Interviewer: The target is the HTH-type transcriptional repressor SmtB from Brevibacterium, with this sequence: MRMARDAYPHLKFDDNGEPCIPDDLTDAQAIELTADIFKVLATPSRLRILLALSHSPLTVSELVLLTNLSQPLVSQHLRTLRNQRLVSVKRSGREAHYEVTDHHVTHIIQDALAHSAELCD

The starting minibinder is: SALVELVRTMSPEERWELAREMAERLSPEELEAIMDELAEAEDDEDAFMFFQALETALAEKEAQ

Folding the sequences together gives this model.
């Protein structure tokens, strides 16, 4: 008889003696998608664009003004963000406004910034 | 169109410089015709991105 729970005092075990695995640890696809989101967020200029959009839908020209990034860089970041489905575009006549598609991403960025600000105190 | 085909061969930086030159050198009527042409190709990602570069260049010129 294996006494696995004696070696692992902080784990729970089922009736078969197997460790109980939290549901979120078994969702390999969600974990991979989450990692991909953090890769996209790991660029400071892309974070600035997402933060600007978290306040209001904006055109490319408004993003260029607010972020002080070059037009080519903003345009390319928006392409990346749209392909990753982190932003969407609404076209009305000749205007195109970008907006954040998922406020969970906004909250992740805002929480990370709040944490970082505490480290710089 | 010939403009869209040309733009497809260009980097984002080259597109931006072209957009700035067009905003400086072309008449309002010429710019209107070009922006209408680009808007008609709305399913074309390159045409859409160049339209936005032109719009940005015009906004910056207007603010001068």
């Amino acid at each position: 008889m294996r006494m696995a729970r004696d070696a692992y005092p902080h784990l729970k075990f089922d009736d078969n003696g197997e460790p109980c695995i939290p549901d979120d640890l078994t969702d390999a696809q969600a974990i991979e998608l989450t990692a991909d989101i953090f890769k996209v967020l790991a660029t400071p200029s892309r974070l600035r664009i997402l933060l600007a959009l978290s306040h209001s839908p904006l055109t490319v020209s408004e993003l260029v003004l607010l972020t002080n990034l070059s037009q080519p860089l903003v345009s390319q970041h928006l392409r990346t963000l749209r392909n990753q489905r982190l932003v969407s575009v609404k076209r009305s006549g000749r205007e195109a406004h970008y907006e954040v598609t998922d406020h969970h991403v906004t909250h992740i960025i805002q929480d990370a910034l709040a944490h970082s600000a505490e480290l710089c105190d | 169109s010939a403009l869209v085909e040309l733009v497809r061969t260009m980097s984002p930086e080259e597109r931006w410089e072209l957009a700035r030159e067009m905003a400086e050198r072309l008449s309002p009527e010429e710019l209107e015709a070009i922006m209408d042409e680009l808007a008609e190709a709305e399913d074309d990602e390159d045409a859409f991105m160049f339209f936005q570069a032109l719009e940005t260049a015009l906004a910056e010129k207007e603010a001068q």

Designer: All structures and binding effects discussed here are computed predictions, not laboratory measurements.

Interviewer: What does F51M+T56V do to the binder?

Designer: Binder F51 rests against target R94, and T56 against target S61, V64 and Q71. The modelled interaction gets much weaker than in the starting design, our reference. No reliable pose emerges, so the responsible substitution is unclear.

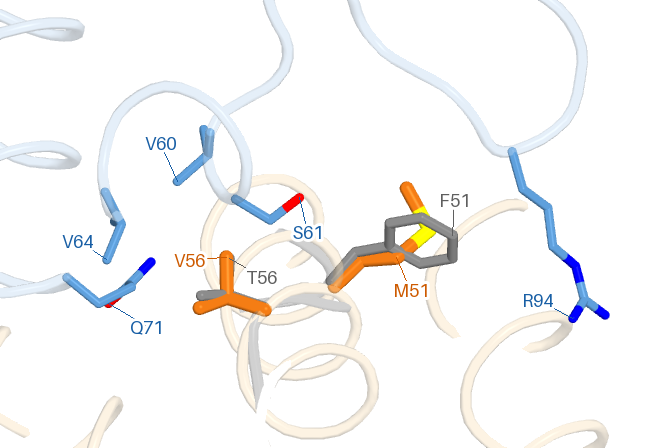
F51M+T56V overlaid on the reference pose, with old side chains gray, new ones orange, and target residues including S61, V64, Q71 and R94 blue. These views use one predicted model apiece and draw its polar contacts as dashes; the text goes by what most predictions agree on, which may be fewer bonds.

Interviewer: And W16Q+F48I+Q52V?

Designer: Binder W16 touches target Q71 and P72, F48 covers target V89, R91 and A96, and Q52 meets target V60 and hydrogen-bonds to Y98. Replacing them greatly weakens the modelled interaction. The binder has no dependable placement, perhaps because aromatic surface and a hydrogen bond disappear together.

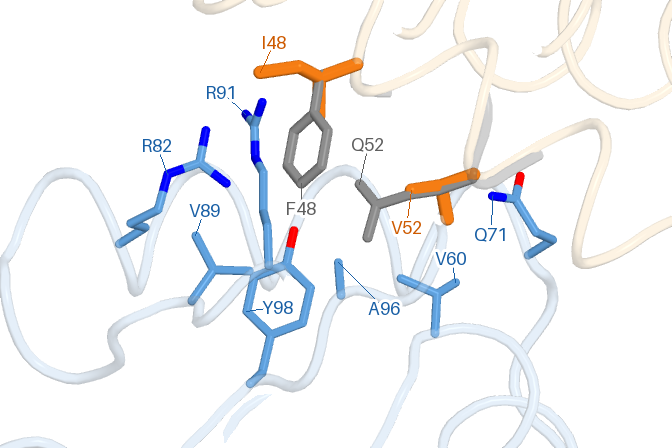
F48I+Q52V overlaid on the reference pose near target V60, V89, R91 and Y98.

Interviewer: How about W16A+M49G+E55Q?

Designer: Besides W16's contact with target Q71 and P72, M49 touches target S75 and E55 hydrogen-bonds to target S61. Again the modelled interaction is far weaker, with no settled pose. Alanine and glycine probably remove useful packing, and glycine may loosen binder helix 4.

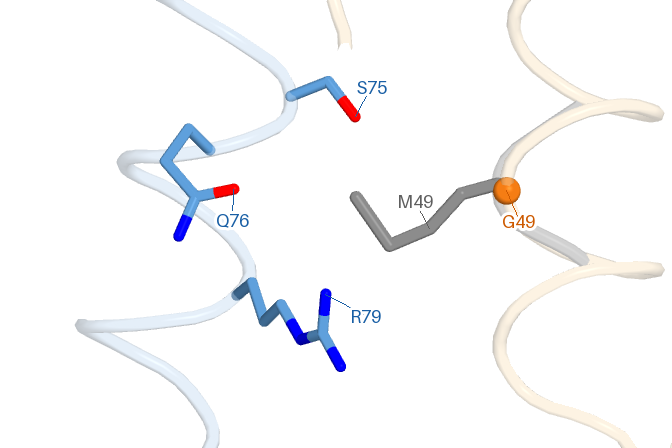
M49G overlaid on the reference pose near target S75, Q76 and R79.

Interviewer: What happens with A39Y+F51M+E55Q?

Designer: A39, in binder helix 3, has no steady contact, while F51 meets target R94 and E55 bonds to target S61. The modelled interaction gets much stronger, and this variant becomes the reference. Y39 lies against target G93 and R94, Q55 hydrogen-bonds to R94's backbone, and M51 only grazes R94, which binder M35 now touches. Enclosing this target loop probably helps, though no single substitution can take the credit. F51M's presence here casts suspicion on T56V in the earlier pair.

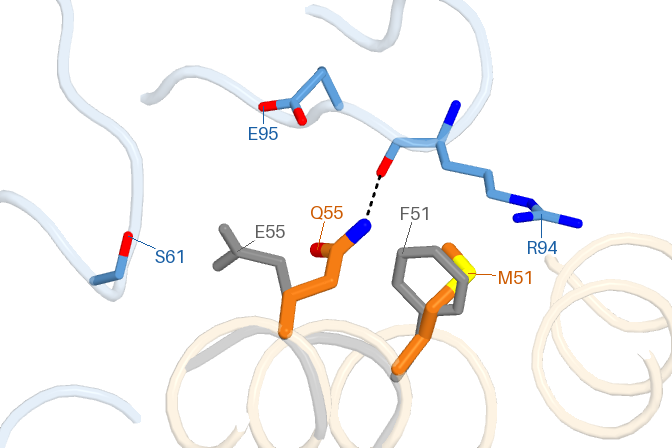
F51M+E55Q beside target S61, R94 and E95.

Interviewer: What about R8K+R15Q+M35L?

Designer: Binder R8 makes no lasting contact, R15 sits near the like-charged target R79, and M35 leans on target R94. The result is a much weaker modelled interaction without a reliable pose. Easing charge repulsion ought to help, so methionine's shape may matter, but the contacts leave this unresolved.

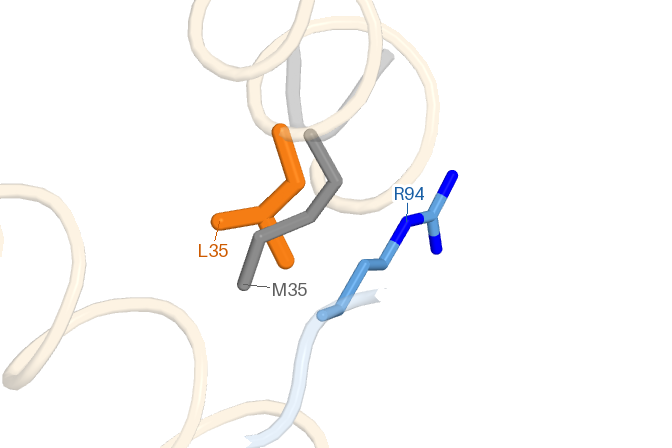
M35L overlaid on the reference pose near target R94.

Interviewer: And E13A+M51Y+E60I?

Designer: E13 rests on target P72, while M51 and E60 skim target R94 and V64, respectively. The modelled interaction is about unchanged, so the reference stays. Y51 settles against R94, but binder M35 loses that contact, A13 scarcely reaches P72, and I60 has no steady partner. Gains and losses may cancel.

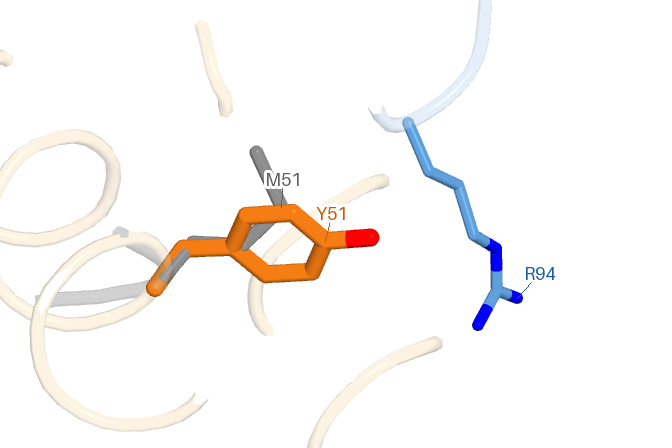
M51Y beside target R94.

Interviewer: How does E42Y+M49W+Q52F fare?

Designer: E42 makes a backbone hydrogen bond with target R91, M49 touches target S75, and Q52 engages target V60 and Y98. The modelled interaction weakens sharply, leaving no trustworthy pose. The aromatic rings may crowd the interface, and phenylalanine cannot reproduce glutamine's hydrogen bond.

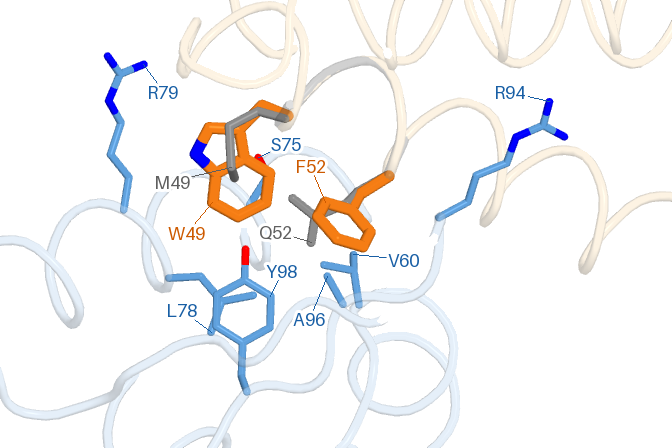
M49W+Q52F overlaid on the reference pose near target V60, S75 and Y98.

Interviewer: What does Q52K+A53E give?

Designer: Q52 bonds to target Y98 beside V60, and A53 just brushes target Q71. This pair makes the modelled interaction far weaker. Placement is uncertain, but partly burying new charges could be costly.

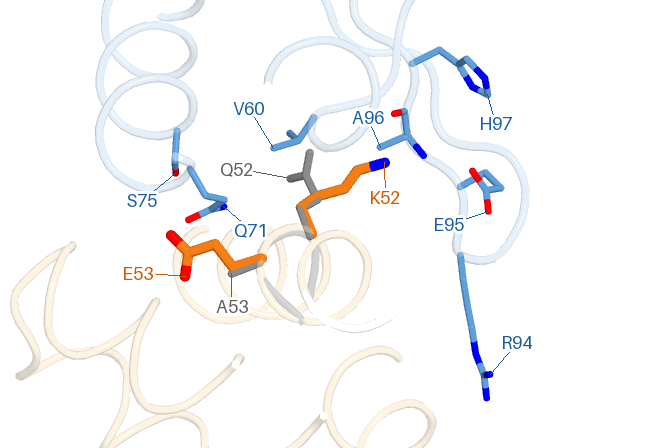
Q52K+A53E overlaid on the reference pose near target V60, Q71 and A96.

Interviewer: And D36W+Y39T?

Designer: D36 forms a salt bridge with target R94, and Y39 covers target G93 and R94. The modelled interaction gets weaker. Both new side chains only graze R94, suggesting that the charge pairing, the tyrosine's broad surface, or both help hold this loop.

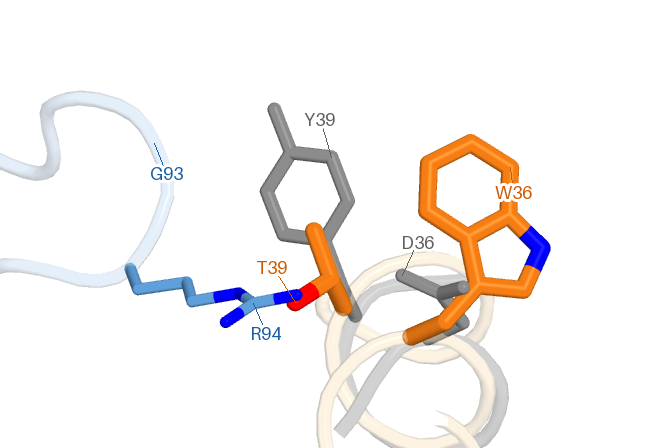
D36W+Y39T beside target G93 and R94.

Interviewer: What comes of M35Q+A53Y?

Designer: M35 lies along target R94, and A53 hardly reaches target Q71. A much weaker modelled interaction results. Q35 keeps the R94 contact and Y53 spreads over target Q71, P72 and S75, but binder P12 and E13 lose P72. The large ring may wedge binder helix 2 away, although M35Q could also contribute.

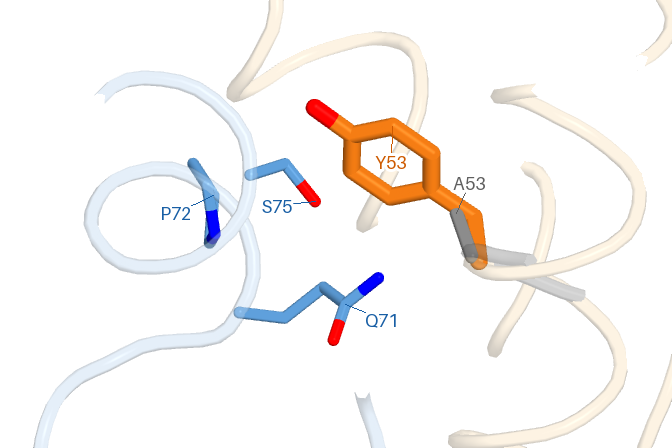
A53Y beside target Q71, P72 and S75.

Interviewer: How about Y39F+Q52R+A59L?

Designer: Y39 meets target G93 and R94, Q52 meets target V60 and Y98, and A59 skims target S61. The modelled interaction becomes far weaker, with no dependable pose. Every variant replacing Q52 shares this outcome, which suggests glutamine's size and hydrogen bonding matter, though none changes it alone.

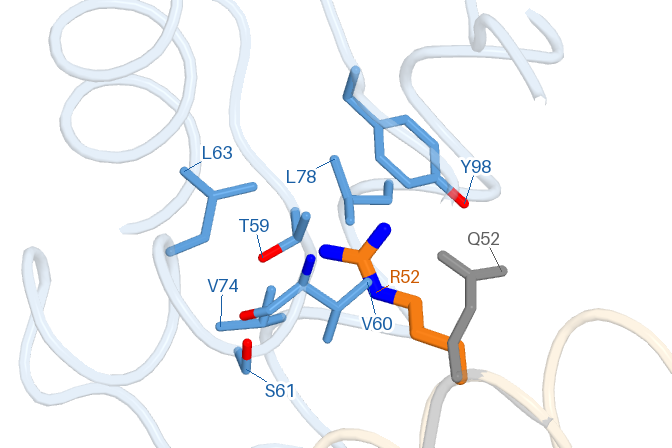
Q52R overlaid on the reference pose near target V60, S61 and Y98.

Interviewer: What happens with E42S+A53T?

Designer: E42 has its backbone hydrogen bond with target R91, and A53 lightly touches target Q71. The modelled interaction gets stronger, making this the new reference. S42 preserves the backbone bond, T53 both presses against Q71 and hydrogen-bonds to it, and binder Q52 gains contact with target A96. Threonine plausibly supplies a polar partner without tyrosine's bulk, but serine's share cannot be separated.

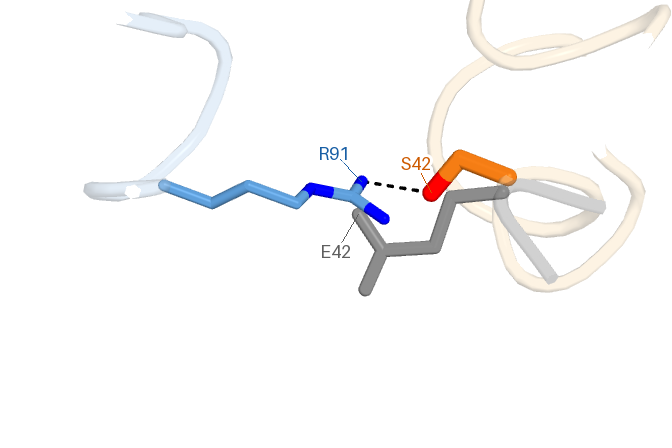
E42S beside target R91.

Interviewer: And E13L+E32L?

Designer: E13 touches target P72, and E32 forms a salt bridge with target R94. With leucines there, the modelled interaction is much weaker. Each scarcely reaches the old partner, and binder M35 loses R94. Since an earlier variant tolerates E13A, the lost salt bridge is the likelier cause.

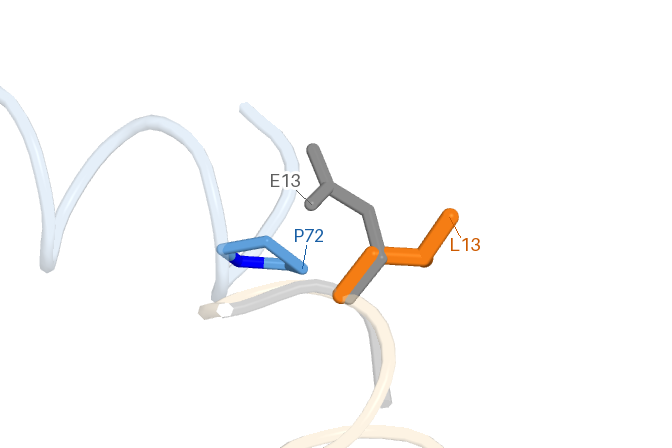
E13L beside target P72.

Interviewer: What does M35I+T53I do?

Designer: M35 rests on target R94, and T53 hydrogen-bonds to target Q71. The modelled interaction weakens greatly. Both isoleucines still touch those partners, but the Q71 hydrogen bond disappears, as does binder E32's salt bridge with R94. Nonpolar contact apparently cannot make up for these polar links.

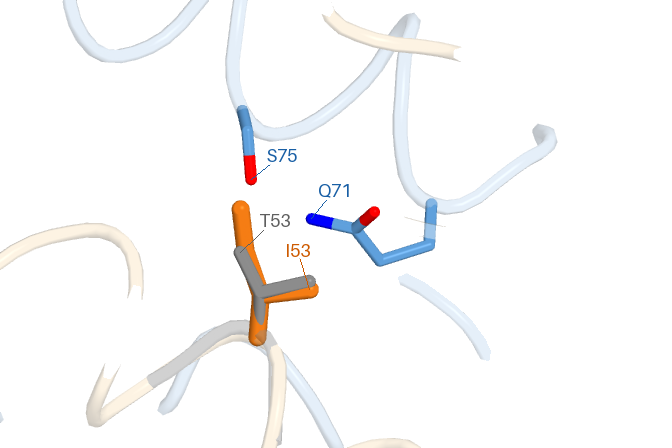
T53I beside target Q71 and S75.

Interviewer: How does E45D+E60Q fare?

Designer: E45 pairs with the charge of target R82, and E60 brushes target V64. The modelled interaction holds roughly steady, and the reference is kept. D45 bridges to both R79 and R82 on the target, while Q60 still only skims V64. Retaining the negative charge may be enough, since the added bridge brings no evident gain.

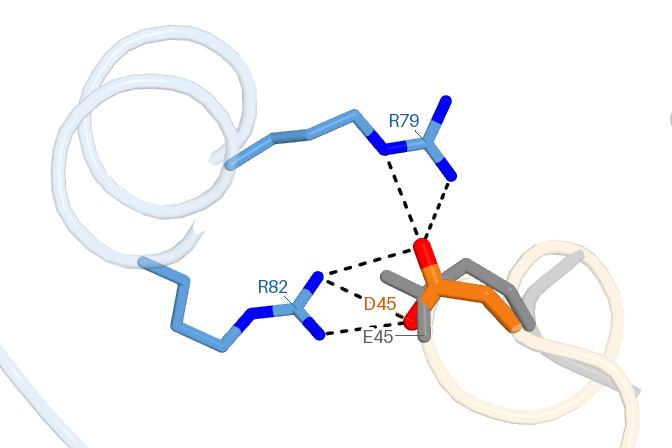
E45D beside target R79 and R82.

Interviewer: What about Y39W+M51H+Q55V?

Designer: Y39 covers target G93 and R94, M51 grazes R94, and Q55 bonds to R94's backbone. Here the modelled interaction gets much weaker. W39 adds contact with target R91 and a hydrogen bond to G93's backbone, and H51 remains marginal. However, V55 has no steady contact and binder M35 loses R94. Those losses may outweigh whatever tryptophan adds.

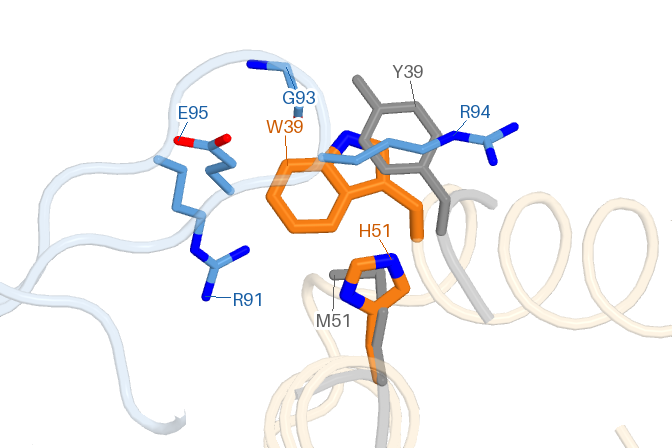
Y39W+M51H beside target R91, G93 and R94.

Interviewer: And P12D+A23V+E32D?

Designer: P12 lies against target P72, A23 has no lasting contact, and E32 bridges to target R94. The modelled interaction stays about the same, so the reference stands. D12 keeps P72 and adds a salt bridge with target R79, while V23 remains unengaged. D32 retains the R94 bridge and adds a backbone hydrogen bond with it. Either acid seems acceptable there, but the contacts do not explain why the extra bonds yield nothing.

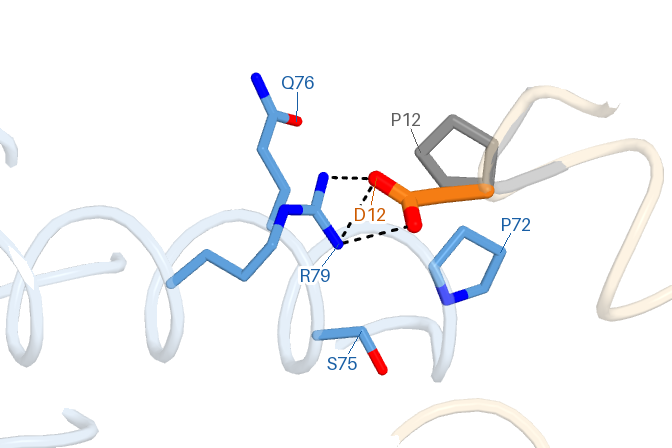
P12D beside target P72 and R79.

Interviewer: Which design comes out best overall?

Designer: The one carrying A39Y+E42S+F51M+A53T+E55Q. Its modelled interaction is much stronger than the starting design's, and its interface is confidently predicted. Its sequence is: SALVELVRTMSPEERWELAREMAERLSPEELEAIMDELYEASDDEDAFMFMQTLQTALAEKEAQ

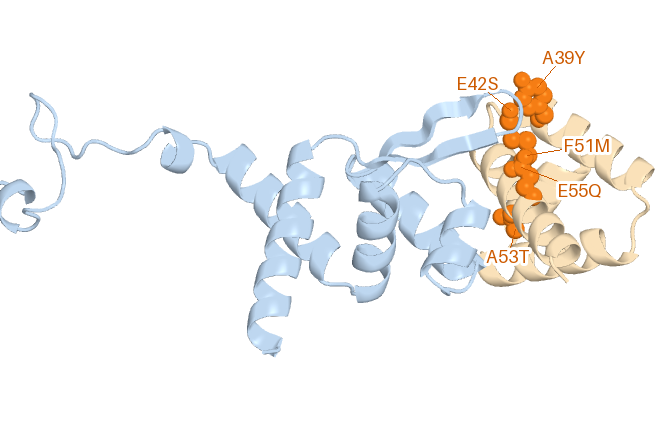
The whole final complex, with the target pale blue, the binder pale orange, and side chains that differ from the start as orange spheres.

Interviewer: What does this target want from a binder?

Designer: The predictions favor surrounding the target's G93 and R94 loop, with acids at binder positions 32 and 36, methionine at 35, tyrosine at 39, and glutamine at 55 to reach the loop's backbone. Position 51 seems to accept methionine or tyrosine.

Against the target's strands, the favored design keeps aromatic F48, hydrogen-bonding Q52 and a backbone bond at S42. Against the target's helices, it keeps W16, M49 and T56 for packing, an acid at 45 facing target R82, and a small hydroxyl-bearing threonine at 53 facing target Q71.

The predictions disfavor variants that replace Q52, put a bulky, charged or larger nonpolar residue at 53, or swap the acids around target R94 for hydrophobic residues. Extra salt bridges to target R79 show no clear benefit. Because the substitutions come in groups, each of these single-position preferences remains an inference.